# Fitting an antibody to the loops of a WYL domain-containing protein

This site on a WYL domain-containing protein from *Aliidiomarina haloalkalitolerans* posed a mixed chemical problem. A tryptophan and nearby leucines offered greasy surface to bury, but they lay among charged side chains and polar loops that need partners once water is displaced.

Target sequence: MTGDVSVFAISTKTKPLRAMSFPYHSTEAWLGFGCTSDSEWIFLGFSSTPNLNRTELLDGFNRIKTRARFNESVVDVVLTQRWGSSFLHFSEPKRITPRIIQSNTFLIELNWHRQDNVHFEINLTGSAAAIEQARTQCGSIAK

Starting antibody Fv: VH: EVQLVQSGAEVKKPGSSVKVSCKASGYDVTYSLMHWVRQAPGQGLEWIGYINPKYGSTKYAQKFQGRVTLTSDKSTSTAYMELSSLRSEDTAVYYCARAYNQGYIMDVWGQGTTVTVSS VL: DIQMTQSPSSLSASVGDRVTITCRASEHIEKQLSWYQQKPGKVPKLLIYNANILEEGVPSRFSGSGSGTDFTLTISSLQPEDVATYYCQHGYNNRITFGQGTRLEIK

Computed backbone of the complex, before any changes:
Amino acid sequence: MTGDVSVFAISTKTKPLRAMSFPYHSTEAWLGFGCTSDSEWIFLGFSSTPNLNRTELLDGFNRIKTRARFNESVVDVVLTQRWGSSFLHFSEPKRITPRIIQSNTFLIELNWHRQDNVHFEINLTGSAAAIEQARTQCGSIAK
Amino acid sequence: EVQLVQSGAEVKKPGSSVKVSCKASGYDVTYSLMHWVRQAPGQGLEWIGYINPKYGSTKYAQKFQGRVTLTSDKSTSTAYMELSSLRSEDTAVYYCARAYNQGYIMDVWGQGTTVTVSS
Amino acid sequence: DIQMTQSPSSLSASVGDRVTITCRASEHIEKQLSWYQQKPGKVPKLLIYNANILEEGVPSRFSGSGSGTDFTLTISSLQPEDVATYYCQHGYNNRITFGQGTRLEIK
Repeated sequence: MTGDVSVFAISTKTKPLRAMSFPYHSTEAWLGFGCTSDSEWIFLGFSSTPNLNRTELLDGFNRIKTRARFNESVVDVVLTQRWGSSFLHFSEPKRITPRIIQSNTFLIELNWHRQDNVHFEINLTGSAAAIEQARTQCGSIAK
Repeated sequence: EVQLVQSGAEVKKPGSSVKVSCKASGYDVTYSLMHWVRQAPGQGLEWIGYINPKYGSTKYAQKFQGRVTLTSDKSTSTAYMELSSLRSEDTAVYYCARAYNQGYIMDVWGQGTTVTVSS
Repeated sequence: DIQMTQSPSSLSASVGDRVTITCRASEHIEKQLSWYQQKPGKVPKLLIYNANILEEGVPSRFSGSGSGTDFTLTISSLQPEDVATYYCQHGYNNRITFGQGTRLEIK
């Protein structure tokens, strides 16, 4: 209970490259890294719950297959979303984290309900230092 | 245009079963859930369960567990609800409703099927 | 199961009035709440999802707010066509429950 401490490193918030229409016109996104003493994860946070087209609906969550770009490198990514959650979690954090550390720019494509494809560009400058600091703090919890 | 078209009204005797169909059109059913909801005369909405047409998996409200069976046929884009051991309290309008995106958001509803259980 | 309690059970208001309907969950449901409108003799229609997101085609006089356990549907200026029963519904932890409904009439 009180021993379940999580440490986070998060990016600044950003609006989509092209504005979304009502009711999503104020939506912002950010990228986050979280850890405990024995786990790490990568997620996207949103100020409004993402409602995405053509997702795989499972029992209580969605699986999202899409494309992301780290600097100039485009990769396919898989994310999960609990129903109603404002967070999308990367299914392969061990594959994604090194790319975040090595990149200054991240772009994600999301097919948003009634908005077509929407792109969020997130500044990753300083991500290596922020993630290392979080990992150090999480390593200190290992007691 | 997304549409859900249900089968016609049924009159049933206590102890029998009823099977209501819901034919979907205008979208790919494998990207959605199909919910079933009923409404007794003068009463509120009551959730029965859902089916995932892609996998055939179901979830039922505890009240209906053991009496309801949800099925689907992907080739005809049709979902079915079968309710057994009917009682007079089962007299209601039965709706199918599509869940889009988050699985709990019922954005398109069928026209309803009236089921009357009387002796 | 999570119970959803709506207040009031019924109300009458005049055209142009601000109308507020509340929905209380017995447990914390984050923002996993939808509002539906059912006009007399019609099928239910989605108004709002994720607590505060307006469905396409729904007039902007409708709005939703809340998170956790207390949620509100507001009609900023009541119109004659808003005569209906309004239902909240949660989907938290892959469970579905409707509120008992609020019947809205015009004075």

All structures and outcomes described here were computed rather than measured. The prefixes H: and L: mark the antibody's heavy and light chains, each numbered sequentially, and target residues have no prefix. Each design was made from the best one so far, the parent sequence.

## CDR-H3 and the charged contacts

Design 1 combined H:Asn101→Gly + L:Asn94→Asp. H:Asn101 had rested against Asn51 and hydrogen-bonded through its backbone to Asn62, while L:Asn94 bonded to Asp59 and touched Gly60 and Trp83. Predicted binding was greatly reduced, and no reliable pose emerged. Placing a carboxylate beside Asp59 may have caused repulsion.

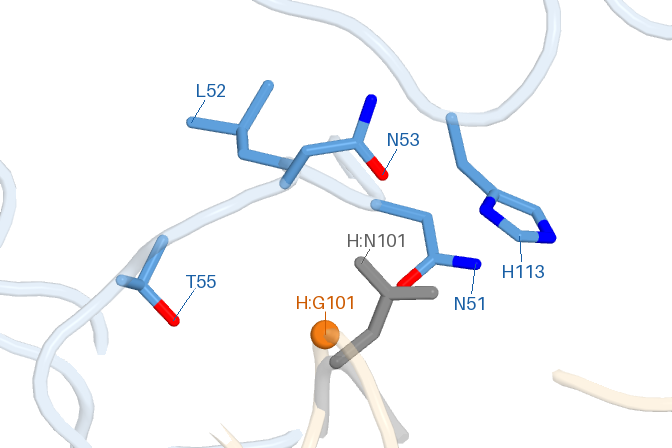
H:Asn101→Gly near Asn51, Asn53 and His113, with the old side chain gray, the new residue orange and the target's residues blue. The close-ups each come from a single predicted structure, whose polar contacts are dashed; the text goes by what most predictions agree on, which may be fewer bonds.

Design 2 carried H:Ala99→Val + H:Gln102→Tyr + L:Glu30→Tyr. The alanine had grazed Leu57, the glutamine had hydrogen-bonded to Gln81 and the backbones of Pro50 and Gly84, and the glutamate had paired with Arg82. It ranked far worse. The antibody could not be placed confidently, perhaps because bulkier residues crowded CDR-H3 and removed polar partners.

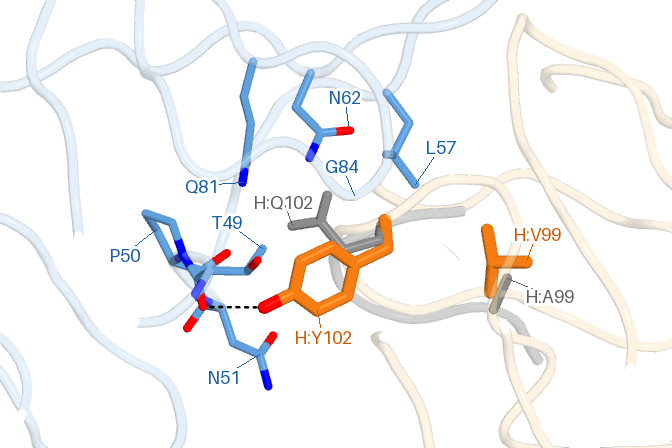
H:Gln102→Tyr and H:Ala99→Val with Pro50, Leu57, Gln81 and Gly84.

Design 3 introduced H:Tyr50→Arg + H:Gly103→Asn + L:Glu56→Arg. The tyrosine had bonded to Asp59 and leaned on Trp83, the glycine had skimmed Leu57 and Trp83, and the glutamate had formed a salt bridge with Arg114. The modelled interface deteriorated. H:Arg50 paired with Asp59 and H:Asn103 met Trp83, but L:Arg56 faced Arg114, a likely repulsion, and the light chain lost some packing around Asp59, Gly60 and Trp83.

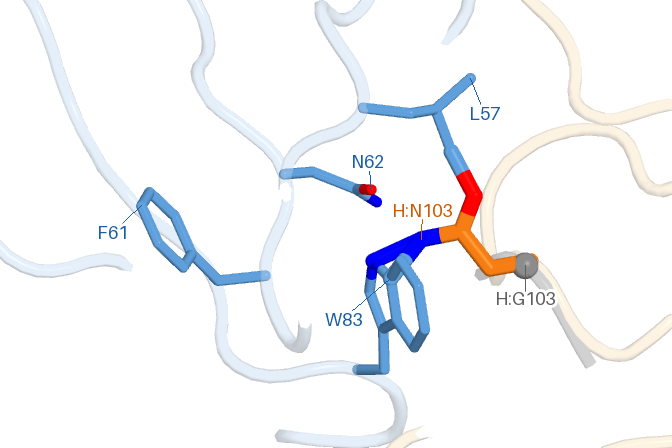
H:Gly103→Asn with Leu57, Phe61, Asn62 and Trp83.

In design 4, H:Tyr100→Glu + L:Glu56→Pro replaced a tyrosine that brushed Asn53 and the same partner of Arg114. Predicted binding was essentially unchanged, so the parent sequence stayed. H:Glu100 grazed Leu57, the proline still lay against Arg114, and H:Asn101 lost its bond to Asn62. The L:Glu56 salt bridge seemed dispensable, unless H:Glu100 offset its loss.

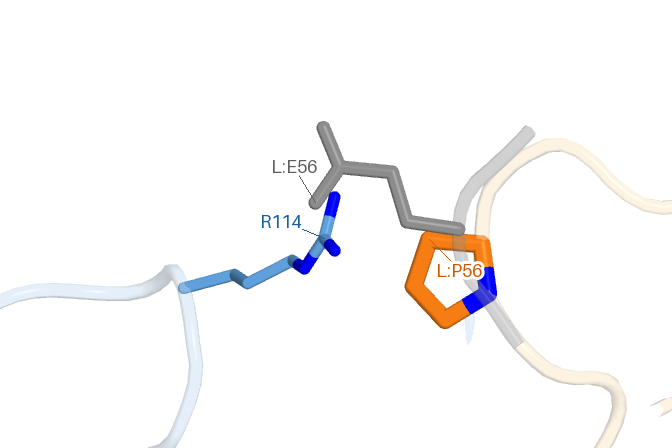
L:Glu56→Pro beside Arg114.

Design 5, H:Tyr50→Val + L:Glu55→Arg, changed the tyrosine spanning Asp59 and Trp83 and another glutamate paired with Arg114. The combination was predicted to weaken binding severely and gave no dependable pose. Valine cannot offer Asp59 a side-chain hydrogen bond, and arginine probably repelled Arg114.

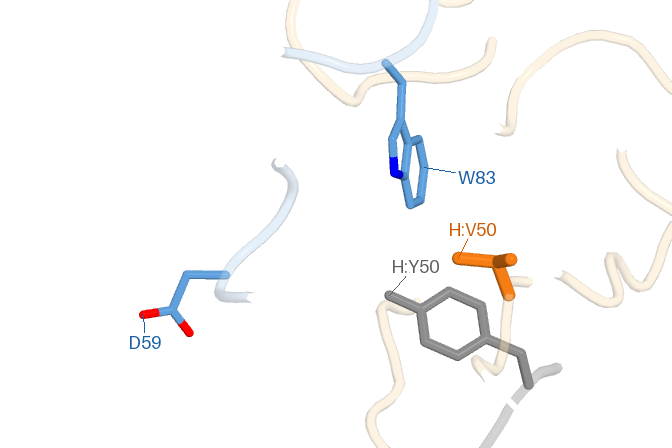
H:Tyr50→Val with Asp59 and Trp83.

## Around Trp83 and the Glu56–Leu58 strand

Design 6 paired H:Tyr100→Glu + L:Gln32→Leu. The tyrosine had only brushed Asn53, whereas the CDR-L1 glutamine lay against Trp83 and Gly84 and bonded to the Trp83 backbone. Predicted binding improved, and this became the parent sequence. L:Leu32 kept the packing without the hydrogen bond, while H:Glu100 grazed Leu57. Leucine plausibly covered the tryptophan without the cost of burying an amide, although neither substitution was tested alone.

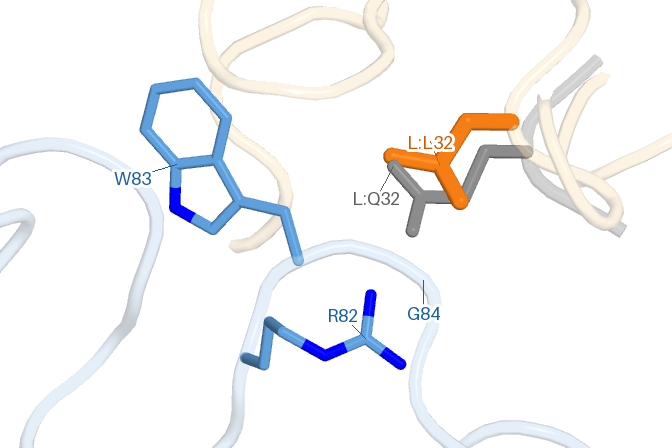
L:Gln32→Leu with Arg82, Trp83 and Gly84.

Design 7 made H:Tyr31→Pro + H:Tyr104→Gln + L:Asn94→Met. H:Tyr31 had covered Arg54 and Thr55, H:Tyr104 had lightly touched Trp83, and L:Asn94 had contacted Trp83 while bonding to Asp59. It ranked far below the parent sequence, without a credible pose. Proline may have distorted CDR-H1, and methionine could not replace the amide's hydrogen bond.

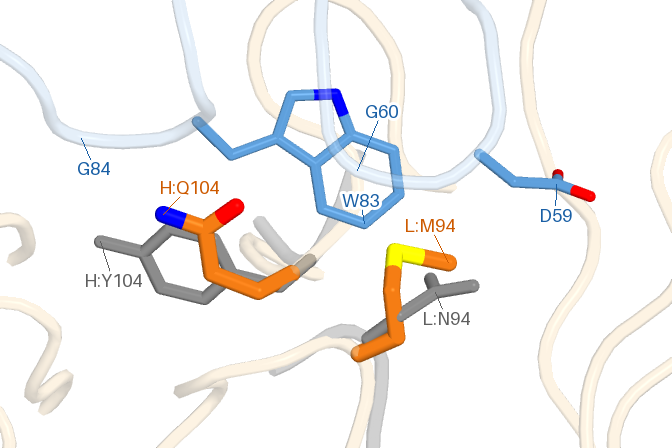
L:Asn94→Met and H:Tyr104→Gln with Asp59, Gly60, Trp83 and Gly84.

In design 8, H:Ser32→Gln + H:Tyr55→Phe altered a serine at the edge of Leu57 and a CDR-H2 tyrosine that lay across Glu56 and Leu58, hydrogen-bonding to the former. Predicted binding fell steeply. No pose was trustworthy, but losing the tyrosine hydroxyl or crowding the serine's position could have been responsible.

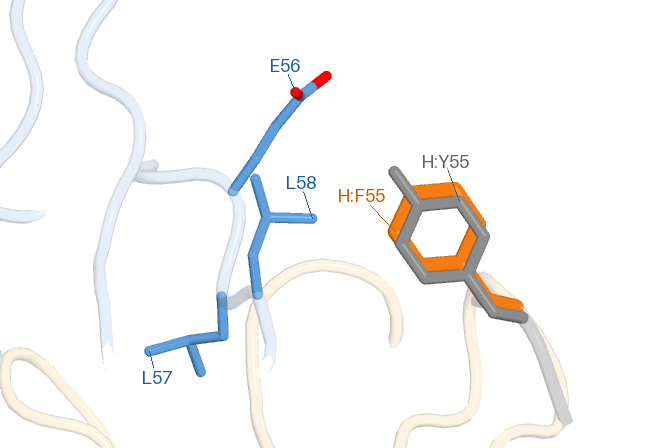
H:Tyr55→Phe with Glu56, Leu57 and Leu58.

Design 9 contained H:Gln102→Phe + L:Asn50→Ser. The glutamine had bonded to the Pro50 and Gly84 backbones and touched Trp83, and the asparagine had rested on Thr49. The modelled interface deteriorated sharply. Phenylalanine contacted Thr49, Asn51, Gln81 and Trp83, and H:Asn101 gained a bond to Asn51, but the serine made no lasting contact. Together with design 2, this suggested that aromatic bulk was a poor trade for the glutamine's hydrogen bonds.

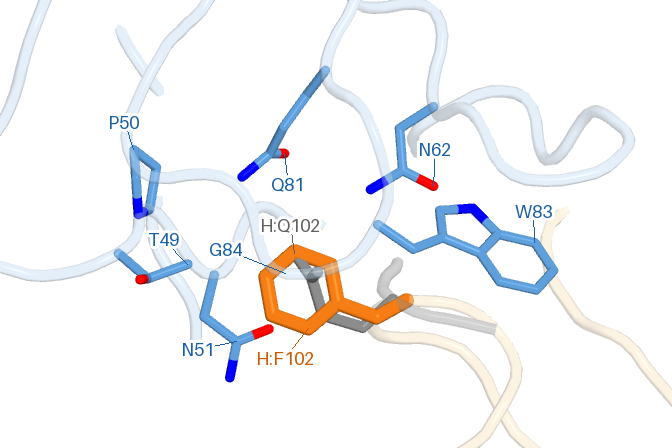
H:Gln102→Phe among Thr49, Pro50, Asn51, Gln81, Trp83 and Gly84.

Design 10 applied H:Glu100→Tyr + L:Lys31→Asn + L:Leu32→Gln. The glutamate had grazed Leu57, the lysine had no stable partner, and the leucine had covered Trp83 and Gly84. It ranked worse. Tyrosine met Asn53, asparagine skimmed Thr49 and Gly84, and glutamine bonded to the Trp83 backbone without the leucine's packing. Undoing design 6 probably explained the decline.

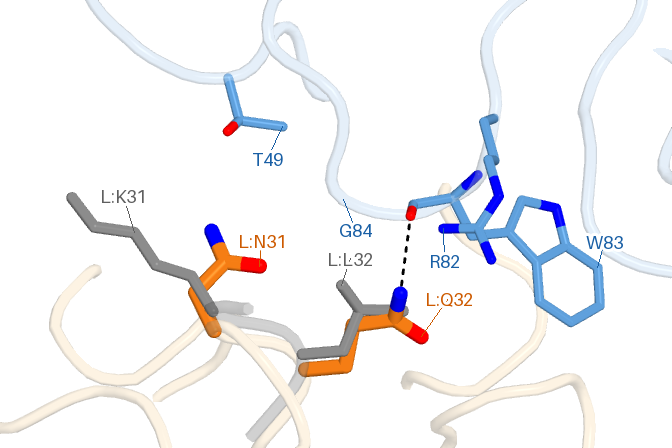
L:Leu32→Gln and L:Lys31→Asn with Thr49, Arg82, Trp83 and Gly84.

Design 11 brought H:Tyr55→Arg + H:Ala99→Tyr + L:Leu32→Ile. These replaced the tyrosine on Glu56 and Leu58, the alanine near Leu57 and the leucine on Trp83 and Gly84. Binding was predicted to be much weaker, and the pose was uncertain. Arginine could in principle pair with Glu56, but H:Tyr99 may have been too large, or isoleucine the wrong shape.

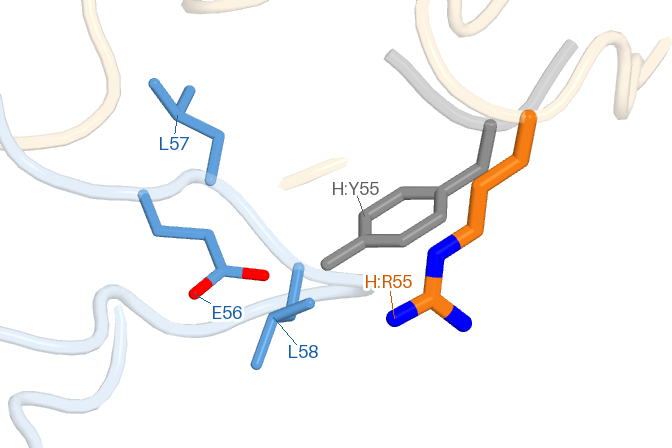
H:Tyr55→Arg laid onto the parent sequence's pose, beside Glu56, Leu57 and Leu58.

Design 12 used H:Ser32→Asp + H:Tyr50→Ile + H:Asn52→Tyr. The serine had brushed Leu57, while the tyrosine bonded to Asp59 and the asparagine to the Leu57 backbone. It ranked far worse, with no convincing placement. Disrupting those bonds while adding negative charge near an acidic stretch was a plausible cause.

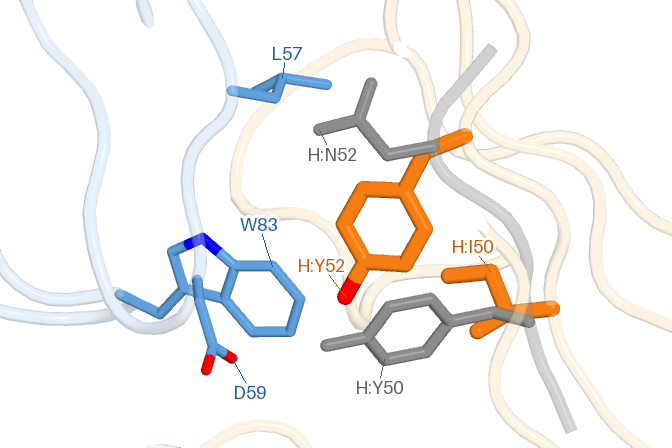
H:Asn52→Tyr and H:Tyr50→Ile with Leu57, Asp59 and Trp83.

Design 13 comprised H:Leu33→Phe + H:Tyr55→Phe + L:Glu30→Phe. The leucine had spanned Leu57 and Trp83, the tyrosine had held Glu56 and Leu58, and the glutamate had paired with Arg82. Predicted binding was greatly reduced. H:Phe33 kept the same neighbors, H:Phe55 retained only packing against Glu56, and L:Phe30 found no consistent partner. The rings apparently gave little in return for the lost hydrogen bond and salt bridge.

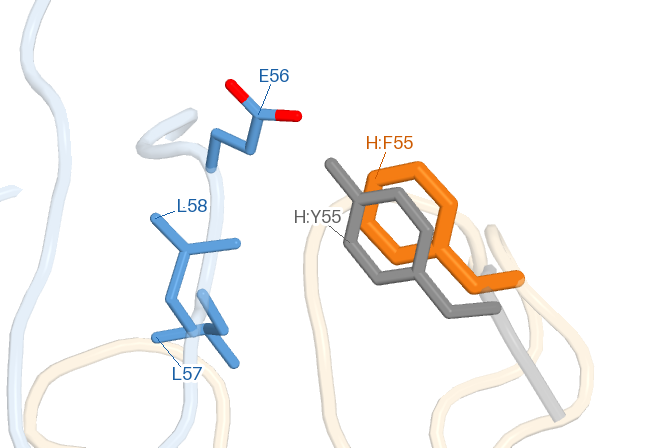
H:Tyr55→Phe alongside Glu56, Leu57 and Leu58.

Design 14, L:Leu32→Tyr + L:Glu56→Tyr + L:Asn94→His, changed light-chain contacts with Trp83 and Gly84, with Arg114, and with Asp59 and Trp83, respectively. The modelled interface deteriorated badly, leaving no reliable pose. Larger rings may have overfilled the space around Trp83.

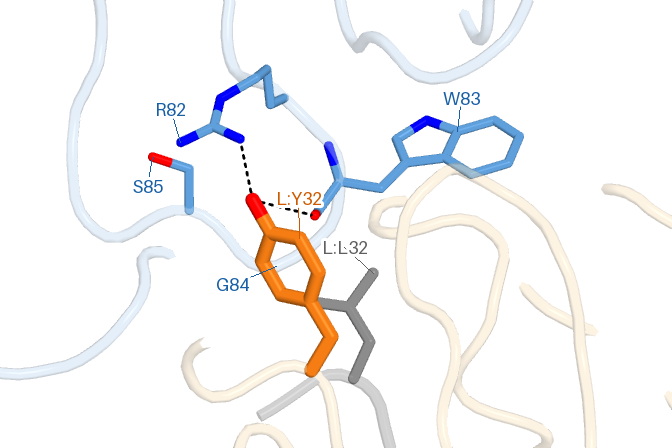
L:Leu32→Tyr with Arg82, Trp83, Gly84 and Ser85.

## CDR-H3 and the Asn51–Asn53 loop

Design 15 joined H:Ser57→Thr + H:Ala99→Gly + H:Asn101→Gly. The serine had no persistent contact, the alanine had grazed Leu57, and the asparagine had rested on Asn51. The set was predicted to strengthen binding and became the parent sequence.

The pose shifted, and the H:Gly101 backbone bonded to Asn53, while H:Thr57 and H:Gly99 had no steady partners. H:Tyr31 left Thr55, gaining a backbone bond with Arg54 and contact with Asn111. H:Asn52 switched from the Leu57 backbone to that of Thr55, and H:Leu33 left Trp83. The glycines may have let CDR-H3 settle differently against the loop. Design 1 also contained H:Gly101, so any benefit depended on the accompanying substitutions.

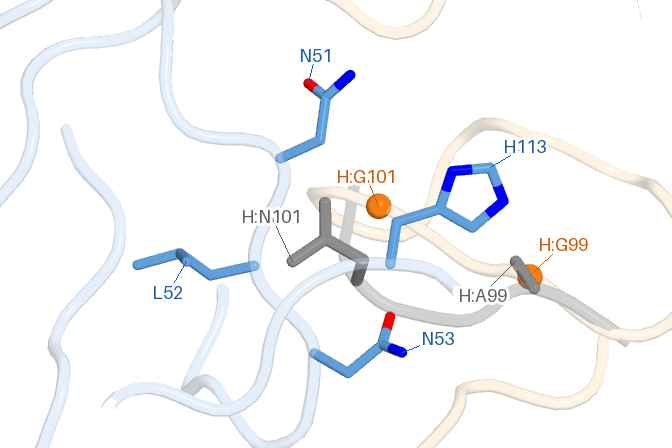
H:Asn101→Gly and H:Ala99→Gly near Asn51, Leu52, Asn53 and His113, with the old antibody laid onto the new pose.

In design 16, H:Gly101→Asn + L:Asn94→Gly replaced the glycine bonded to Asn53 and the asparagine that now touched Leu57, Leu58 and Trp83 while bonding to Asp59. It ranked far worse. The pose moved again: H:Asn101 bonded to His113 and L:Glu30 regained Arg82, but L:Gly94 only skimmed the target, and the contacts recently gained by H:Tyr31 and H:Asn52 disappeared. Either substitution could have unsettled the fit.

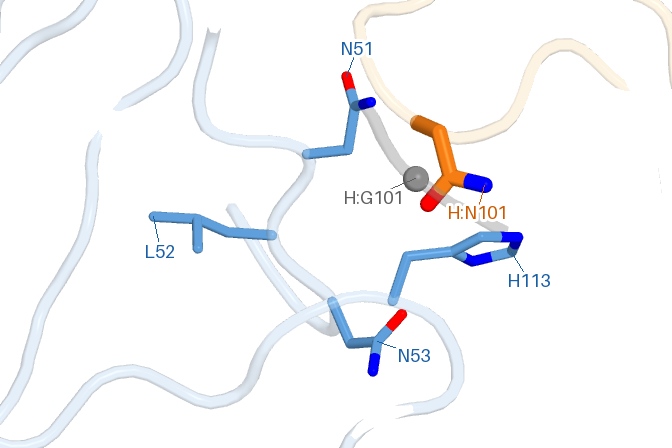
H:Gly101→Asn with Asn51, Leu52, Asn53 and His113.

## The whole interface

Design 15 was the best overall, carrying H:Ser57→Thr + H:Ala99→Gly + H:Tyr100→Glu + H:Asn101→Gly + L:Gln32→Leu. It ranked far better than the start, although its interface was predicted with only moderate confidence.

Final sequence: VH: EVQLVQSGAEVKKPGSSVKVSCKASGYDVTYSLMHWVRQAPGQGLEWIGYINPKYGTTKYAQKFQGRVTLTSDKSTSTAYMELSSLRSEDTAVYYCARGEGQGYIMDVWGQGTTVTVSS VL: DIQMTQSPSSLSASVGDRVTITCRASEHIEKLLSWYQQKPGKVPKLLIYNANILEEGVPSRFSGSGSGTDFTLTISSLQPEDVATYYCQHGYNNRITFGQGTRLEIK

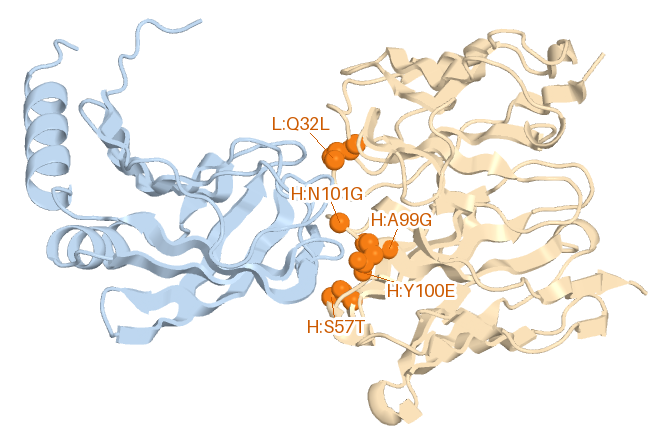
The final complex, with the target pale blue, the antibody pale orange and the side chains that differ from the start as orange spheres.

The predictions favored compact nonpolar packing on Trp83 from L:Leu32, supported by L:Tyr92 and L:Asn93, with H:Leu33 against Leu57. Along the Pro50–Asn53 loop, they favored a flexible, polar CDR-H3: glycines at H:99 and H:101, H:Glu100 bonding to Asn53, and H:Gln102 bonding to Asn51 and the neighboring backbone. H:Tyr31, H:Asn52 and H:Tyr55 held Arg54 through Glu56. Asp59 was met by the L:Asn94 amide and positively charged H:Lys59, and Arg114 by acidic L:Glu55 and H:Asp107.

Because substitutions always came in groups, individual preferences remained inferences. The predictions argued against like charges beside Asp59 or Arg114, bulk at H:99, aromatic rings at H:102, and replacing H:Tyr50, H:Tyr55 or L:Asn94.